# Designing a minibinder against a beta-hydroxyacyl-ACP dehydratase

The target is a beta-hydroxyacyl-ACP dehydratase from Pseudomonadota, a type of enzyme used in fatty acid synthesis.

Target sequence: MLDYHQIVRLVPYRSPWLLLDRVVRWDNKTIVVQKSISGADPMMAAHLADGPSIMPGVLYIEFVGQATMLLGVLSSGGKKGNEGVGVLARCKGEFLSPAFIGETITAEVTISDVIAGKTIYEGVVHAGDRLICRVSGIGALINTPVASNAL

Starting binder, 72 residues: GETPPEKFDALVDAAERGEVTLEQVFEANGQAAEYLMSVFGGPLADDPELVEEALRLLRRFARLSTVRPRRD

Folding the sequences together gives this model.
Amino acid sequence: MLDYHQIVRLVPYRSPWLLLDRVVRWDNKTIVVQKSISGADPMMAAHLADGPSIMPGVLYIEFVGQATMLLGVLSSGGKKGNEGVGVLARCKGEFLSPAFIGETITAEVTISDVIAGKTIYEGVVHAGDRLICRVSGIGALINTPVASNAL
Amino acid sequence: GETPPEKFDALVDAAERGEVTLEQVFEANGQAAEYLMSVFGGPLADDPELVEEALRLLRRFARLSTVRPRRD
């Protein structure tokens, strides 16, 4: 189990973009993370005036992506990756139900393979017993834009 | 390069007209997540204009995560 303070030391993401509140459990292939959805979150506040009080689909995908990156760091002995930005180069899946302000979402993410430096992952997101989202795809780490000479 | 915000607005417009499949909606949300990460990755951008653009895009996409296509 890791709390928010420990997560901040392991990943490059920061508020308001850091979506991981805690790690429930992890091993070399699987990580389980949680986020409590608050009306005070800047990412949620953008929707209160005109729409339902839901977490946008983009953020479920990012939630899974951040969990995938964190598992990569934990599996490599807790060293913070510093050579680039983690990206979900390609993903597919489905949205089944929105998660609402006031709920806690849980993602279970499994890394099924690493091929040529790319991570193959699957993630599911629940709010309690309700299935919110499934995501699968290929994650990659890219170098910073400054290193874009001749590459 | 073209700026991604105009590309994403066009994708949302097509989705709102019912011109995309559920798979295309999901992929558009994935592309948006990748773009937003490129803006906020590395040192967190403290640029208020980038934050406002990110929030605008999230607002546009929020409805898409719950939209049903016109067919099964």

The target's site spans helical residues such as M43, H47 and V58, the strand from C91 to F95, and loop residues including Y13 and W17. The binder meets it with helices 2 and 3. All structures and binding outcomes here come from computation, not experiment.

Mutations are always in the binder. Each mutant is made from, and compared with, the current lead, initially the starting design.

## Across the two helices

Binder E34 rests against target V87, and binder L55 against target M43 and A46. Would E34→Q + L55→F help or hurt the interaction?

Prediction: It helps, and both mutations are kept. Q34 moves to target L88, while F55 lies against target P42 and M43. An aromatic ring plausibly suits that nonpolar patch, though either mutation could be responsible.

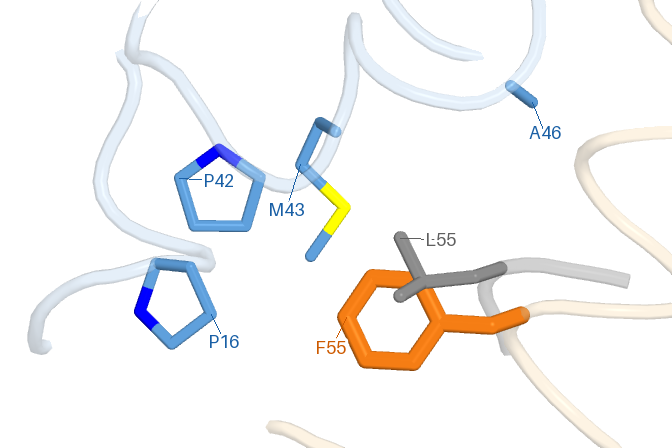
L55→F near target P42, M43 and A46, with the old side chain gray, the new one orange and target residues blue. Dashes in these pictures mark polar contacts in a single prediction; the text follows the consensus of the predictions, so the two can differ.

Binder G30 grazes target I61, L88 and C91, and binder M37 contacts target Y13, W17 and V85. How does G30→A + M37→R bind compared with the current lead?

Prediction: It binds more tightly and becomes the lead. A30 meets target C91. R37 lies along target Y13 and W17 and forms a salt bridge with target E62. Arginine can pair charges while covering aromatic rings, and alanine favors helices, so both may contribute.

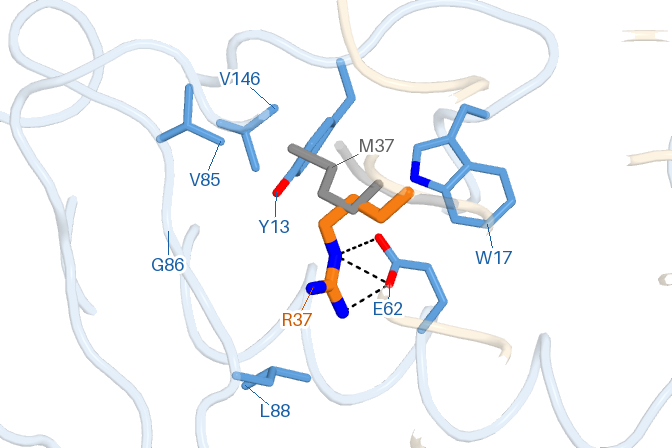
M37→R among target Y13, W17 and E62.

## Around target V58

Binder N29 hydrogen-bonds to the backbone of target V58 and touches V58 and F95. Binder L58 sits against target M43, P56 and L59. Does N29→V + L58→V gain or lose affinity?

Prediction: It loses a great deal, and no reliable binding arrangement emerges. Valine cannot make asparagine's side-chain hydrogen bond and is shorter than leucine, so either mutation could be costly.

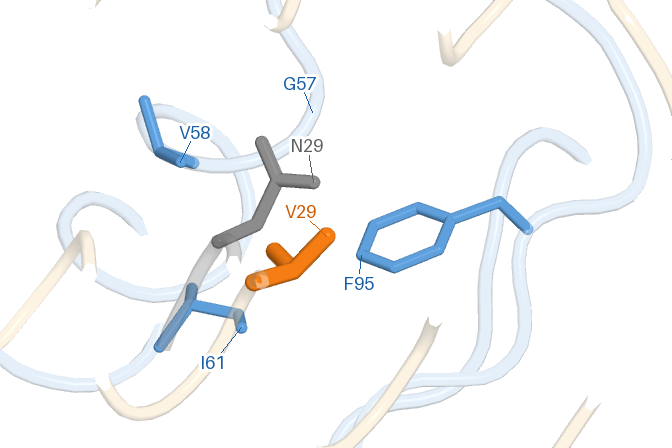
N29→V beside target G57, V58, I61 and F95.

Binder N29 has that same hydrogen bond, and binder F55 covers target P42, M43 and A46. Does N29→K + F55→Y tend to improve or spoil binding?

Prediction: It tends to spoil it. K29 still touches target V58 and F95 but lacks the hydrogen bond, and Y55 loses target A46. The missing bond is a plausible cause, though tyrosine's hydroxyl may also matter.

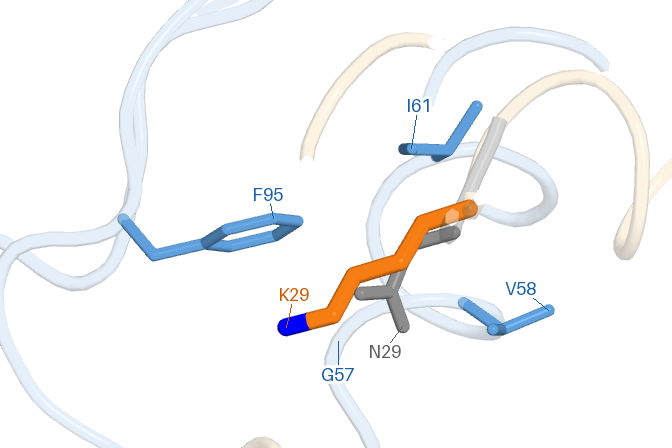
N29→K beside target V58 and F95.

Binder A32 only brushes target V58. Is A32→G deleterious to binding?

Prediction: Yes, severely, with no dependable placement of the binder. So faint a contact does not explain a loss this large.

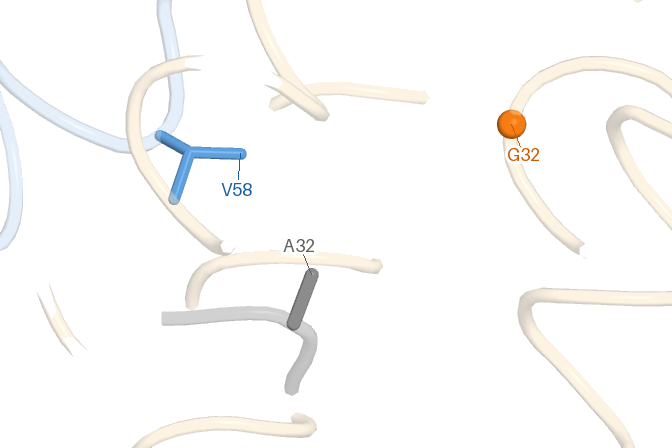
A32→G near target V58, with the mutant overlaid on the lead's pose.

## The far end of helix 2 and the tail

Binder G41 makes glancing contact with target W17. Would G41→S help or hurt?

Prediction: Neither, really, so the lead stands. S41 skims target Y13, W17 and V85, apparently too lightly to matter.

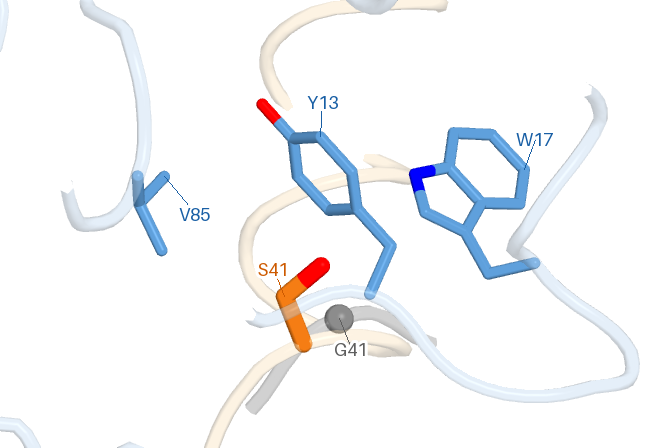
G41→S near target Y13, W17 and V85.

Binder A32 brushes target V58, while binder R71, in the tail loop, has no lasting target contact. How does A32→G + R71→E compare with the current lead?

Prediction: It binds more tightly, and both mutations carry forward. G32 still only brushes target V58, and E71 finds no steady partner. Binder N29 gains target G57, and binder A33 gains target V58. These small shifts do not explain why R71→E reverses the result of A32→G alone.

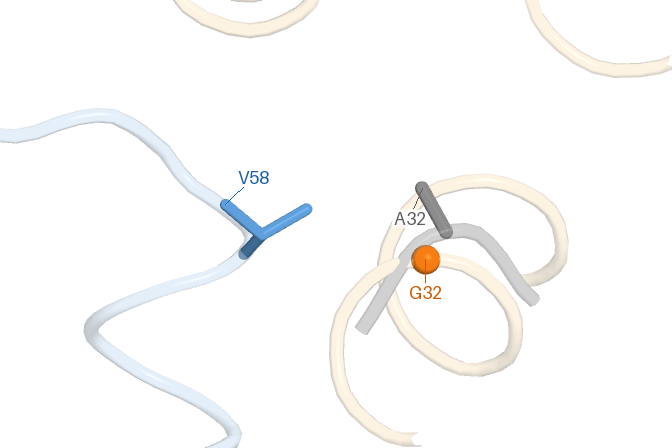
A32→G next to target V58.

Binder F40 lies against target W17 and M43. Does F40→I gain or lose affinity?

Prediction: It loses heavily. I40 holds no steady contact, the binder shifts, and binder Q34 and R59 lose contacts too. The broad ring probably spans a gap that the smaller, branched isoleucine cannot.

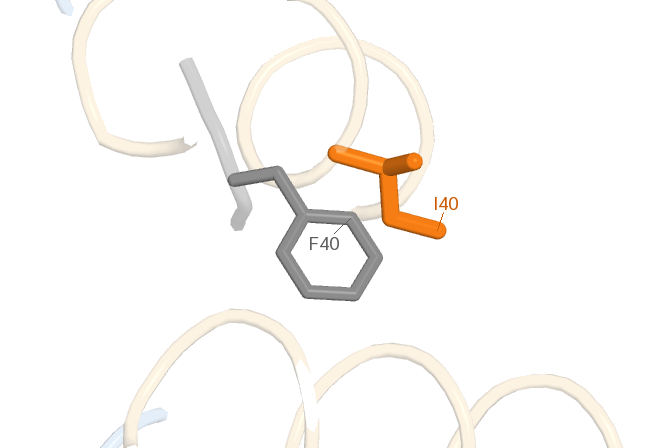
F40→I, with the old binder overlaid on the new pose and no target residue close enough to draw.

## The target strand and the G57 backbone

Binder F26 touches target I61, C91 through F95, and V135. Binder L58 touches target M43 and L59. Does F26→W + L58→F improve or spoil binding?

Prediction: It spoils it badly. W26 keeps most contacts but loses target V135, while F58 adds target H47, P56 and V58. Touching more residues need not mean fitting better, and one or both larger side chains may crowd the site.

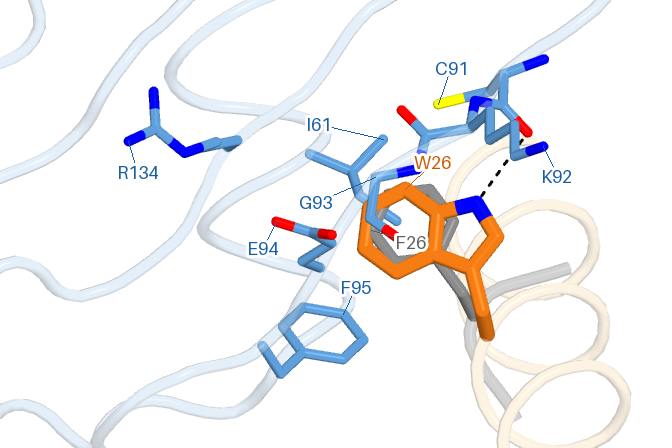
F26→W against target I61 and C91 through F95.

Binder S65 hydrogen-bonds to the backbone of target G57. Is S65→D deleterious?

Prediction: Yes, strongly, and the binder's position becomes uncertain. Aspartate may pay a price for bringing charge into a largely nonpolar spot.

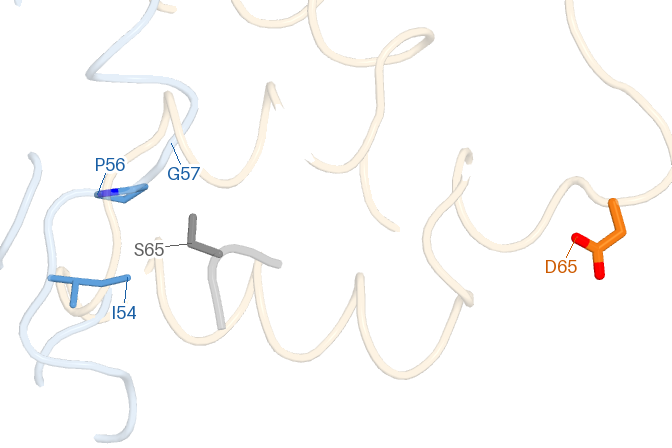
S65→D near target I54, P56 and G57, with the mutant overlaid on the lead's pose.

Binder N29 contacts target G57, V58 and F95 and hydrogen-bonds to the V58 backbone. Would N29→A help or hurt?

Prediction: It hurts greatly. Of those contacts, A29 retains only target F95. This single mutation suggests that asparagine's hydrogen bond, its close fit, or both are important.

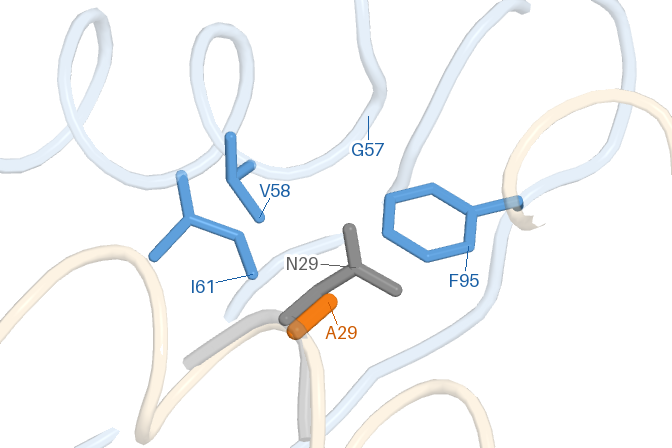
N29→A beside target G57, V58 and F95.

Binder L22 has no persistent contact with the target. How does L22→K bind relative to the current lead?

Prediction: It binds more tightly and takes over as lead. K22 just reaches target E94, and binder R37 gains a hydrogen bond to target Y13. Attraction between lysine and glutamate may help, although no salt bridge appears.

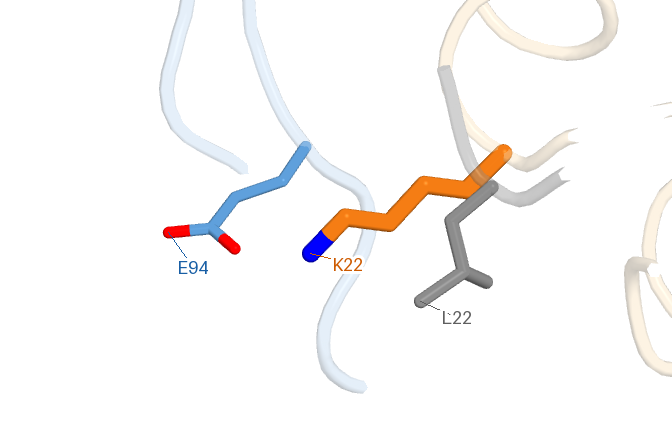
L22→K near target E94.

Binder F26 lies along the target strand, touching I61 and V135 too, and binder N29 bonds to the target V58 backbone. Does F26→Y + N29→W gain or lose affinity?

Prediction: It loses much affinity, leaving no convincing complex. Tryptophan is probably too bulky to replace asparagine, and the cost of the tyrosine, if any, cannot be separated.

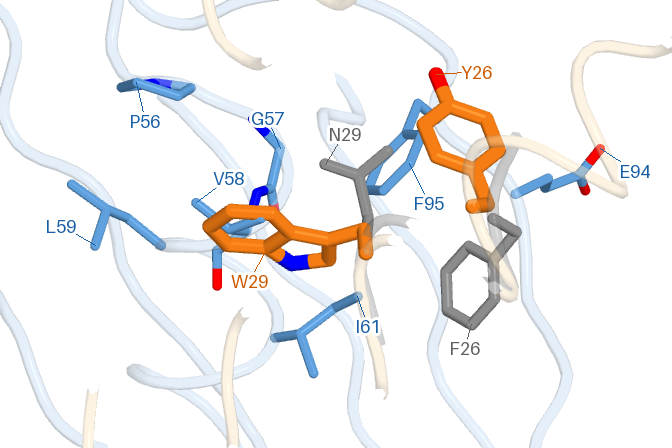
F26→Y + N29→W near target V58, I61 and F95, with the mutant overlaid on the lead's pose.

## Both sides of target G57 and V58

Binder N29 and S65 hydrogen-bond to the backbones of target V58 and G57, respectively. Does N29→A + S65→D improve or spoil binding?

Prediction: It spoils it. A29 touches target V58 and F95 without the hydrogen bond. D65 keeps the bond to target G57 and presses against target I54 and P56. The contacts do not explain why the loss is milder than with either mutation alone on the previous lead.

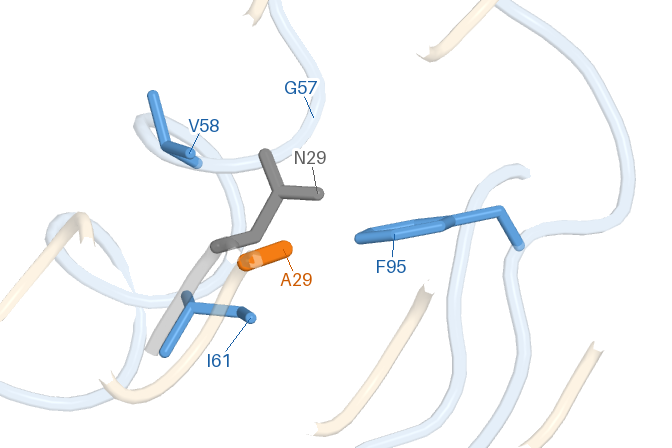
N29→A near target G57, V58 and F95.

Binder L58 contacts target M43, P56 and L59, and binder F61 contacts target V58. Is L58→V + F61→I deleterious?

Prediction: Yes, very. The new valine only grazes target M43, H47 and P56, while the new isoleucine still meets target V58. Binder R37 also loses close contact with target W17 and E62. The smaller side chains probably leave the interface underfilled.

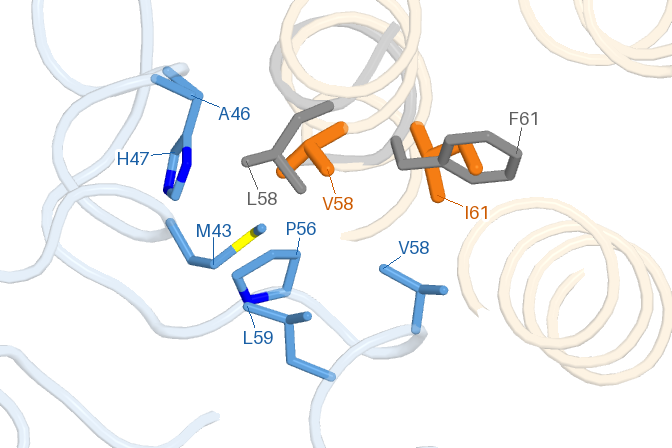
L58→V + F61→I near target M43, P56, V58 and L59.

Binder E27 skims target C91, and binder S65 bonds to the target G57 backbone. Would E27→D + S65→D help or hurt?

Prediction: It hurts. D27 remains marginal, while D65 keeps the hydrogen bond and touches target I54. Since that bond survives, aspartate's charge or size at 65 is a likelier problem, though D27 may contribute.

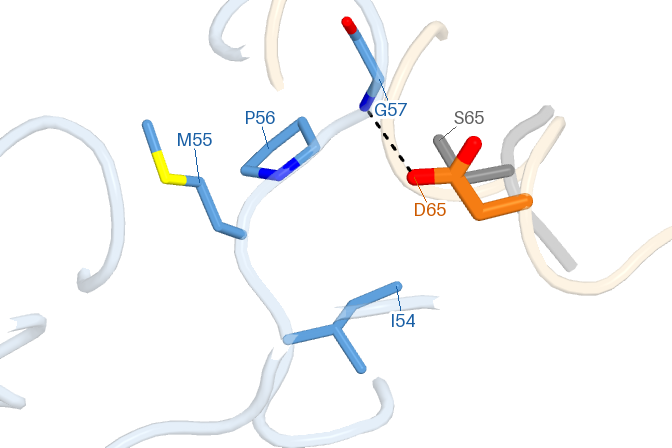
S65→D beside target I54, P56 and G57.

Binder E27 skims target C91, and binder N29 contacts target G57, V58 and F95, bonding to the V58 backbone. How does E27→D + N29→A compare with the current lead?

Prediction: It binds far more weakly. D27 still skims target C91, but A29 loses target G57 and the hydrogen bond. Given the result for N29→A alone, that mutation is the likely cause.

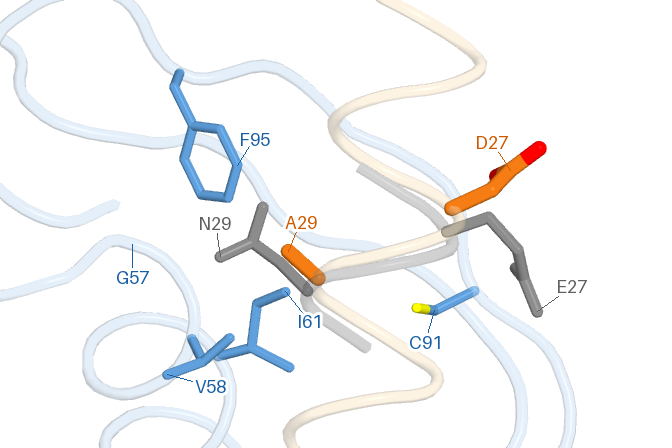
E27→D + N29→A near target G57, V58, C91 and F95.

## What the target wants

The best design carries L22→K + G30→A + A32→G + E34→Q + M37→R + L55→F + R71→E. It is predicted to bind far better than the start, with a confidently modelled interface.

Final binder: GETPPEKFDALVDAAERGEVTKEQVFEANAQGAQYLRSVFGGPLADDPELVEEAFRLLRRFARLSTVRPRED

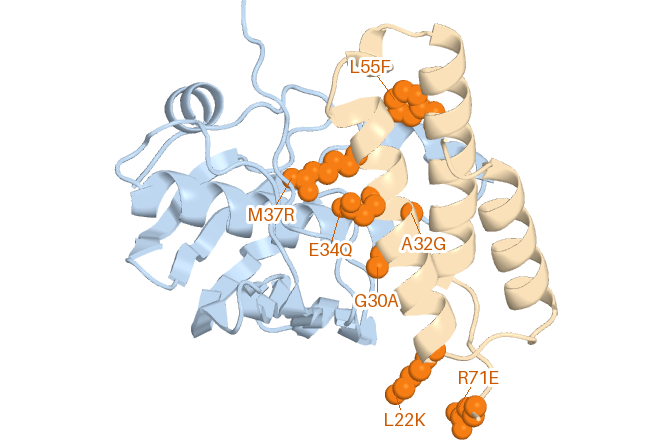
The final complex, with the target pale blue, the binder pale orange and side chains that differ from the start as orange spheres.

The predictions favor a nonpolar core: binder F26 on the target strand, F40 against target W17 and M43, and F55, L58 and F61 over target M43, A46, V58 and L59. Of these, only F40 was tested alone.

They also favor small, neutral polar side chains facing the target backbone, with binder N29 bonding to V58 and S65 to G57. Positive charge appears welcome near target glutamates, with binder R37 pairing with E62 and K22 approaching E94.

They disfavor replacing binder N29, putting aspartate at 65 or swapping F40 for isoleucine. Paired mutations also caution against enlarging 26, shrinking 61 or resizing 58 in either direction. Glycine at 32 is favored only alongside E71, for reasons the contacts leave open.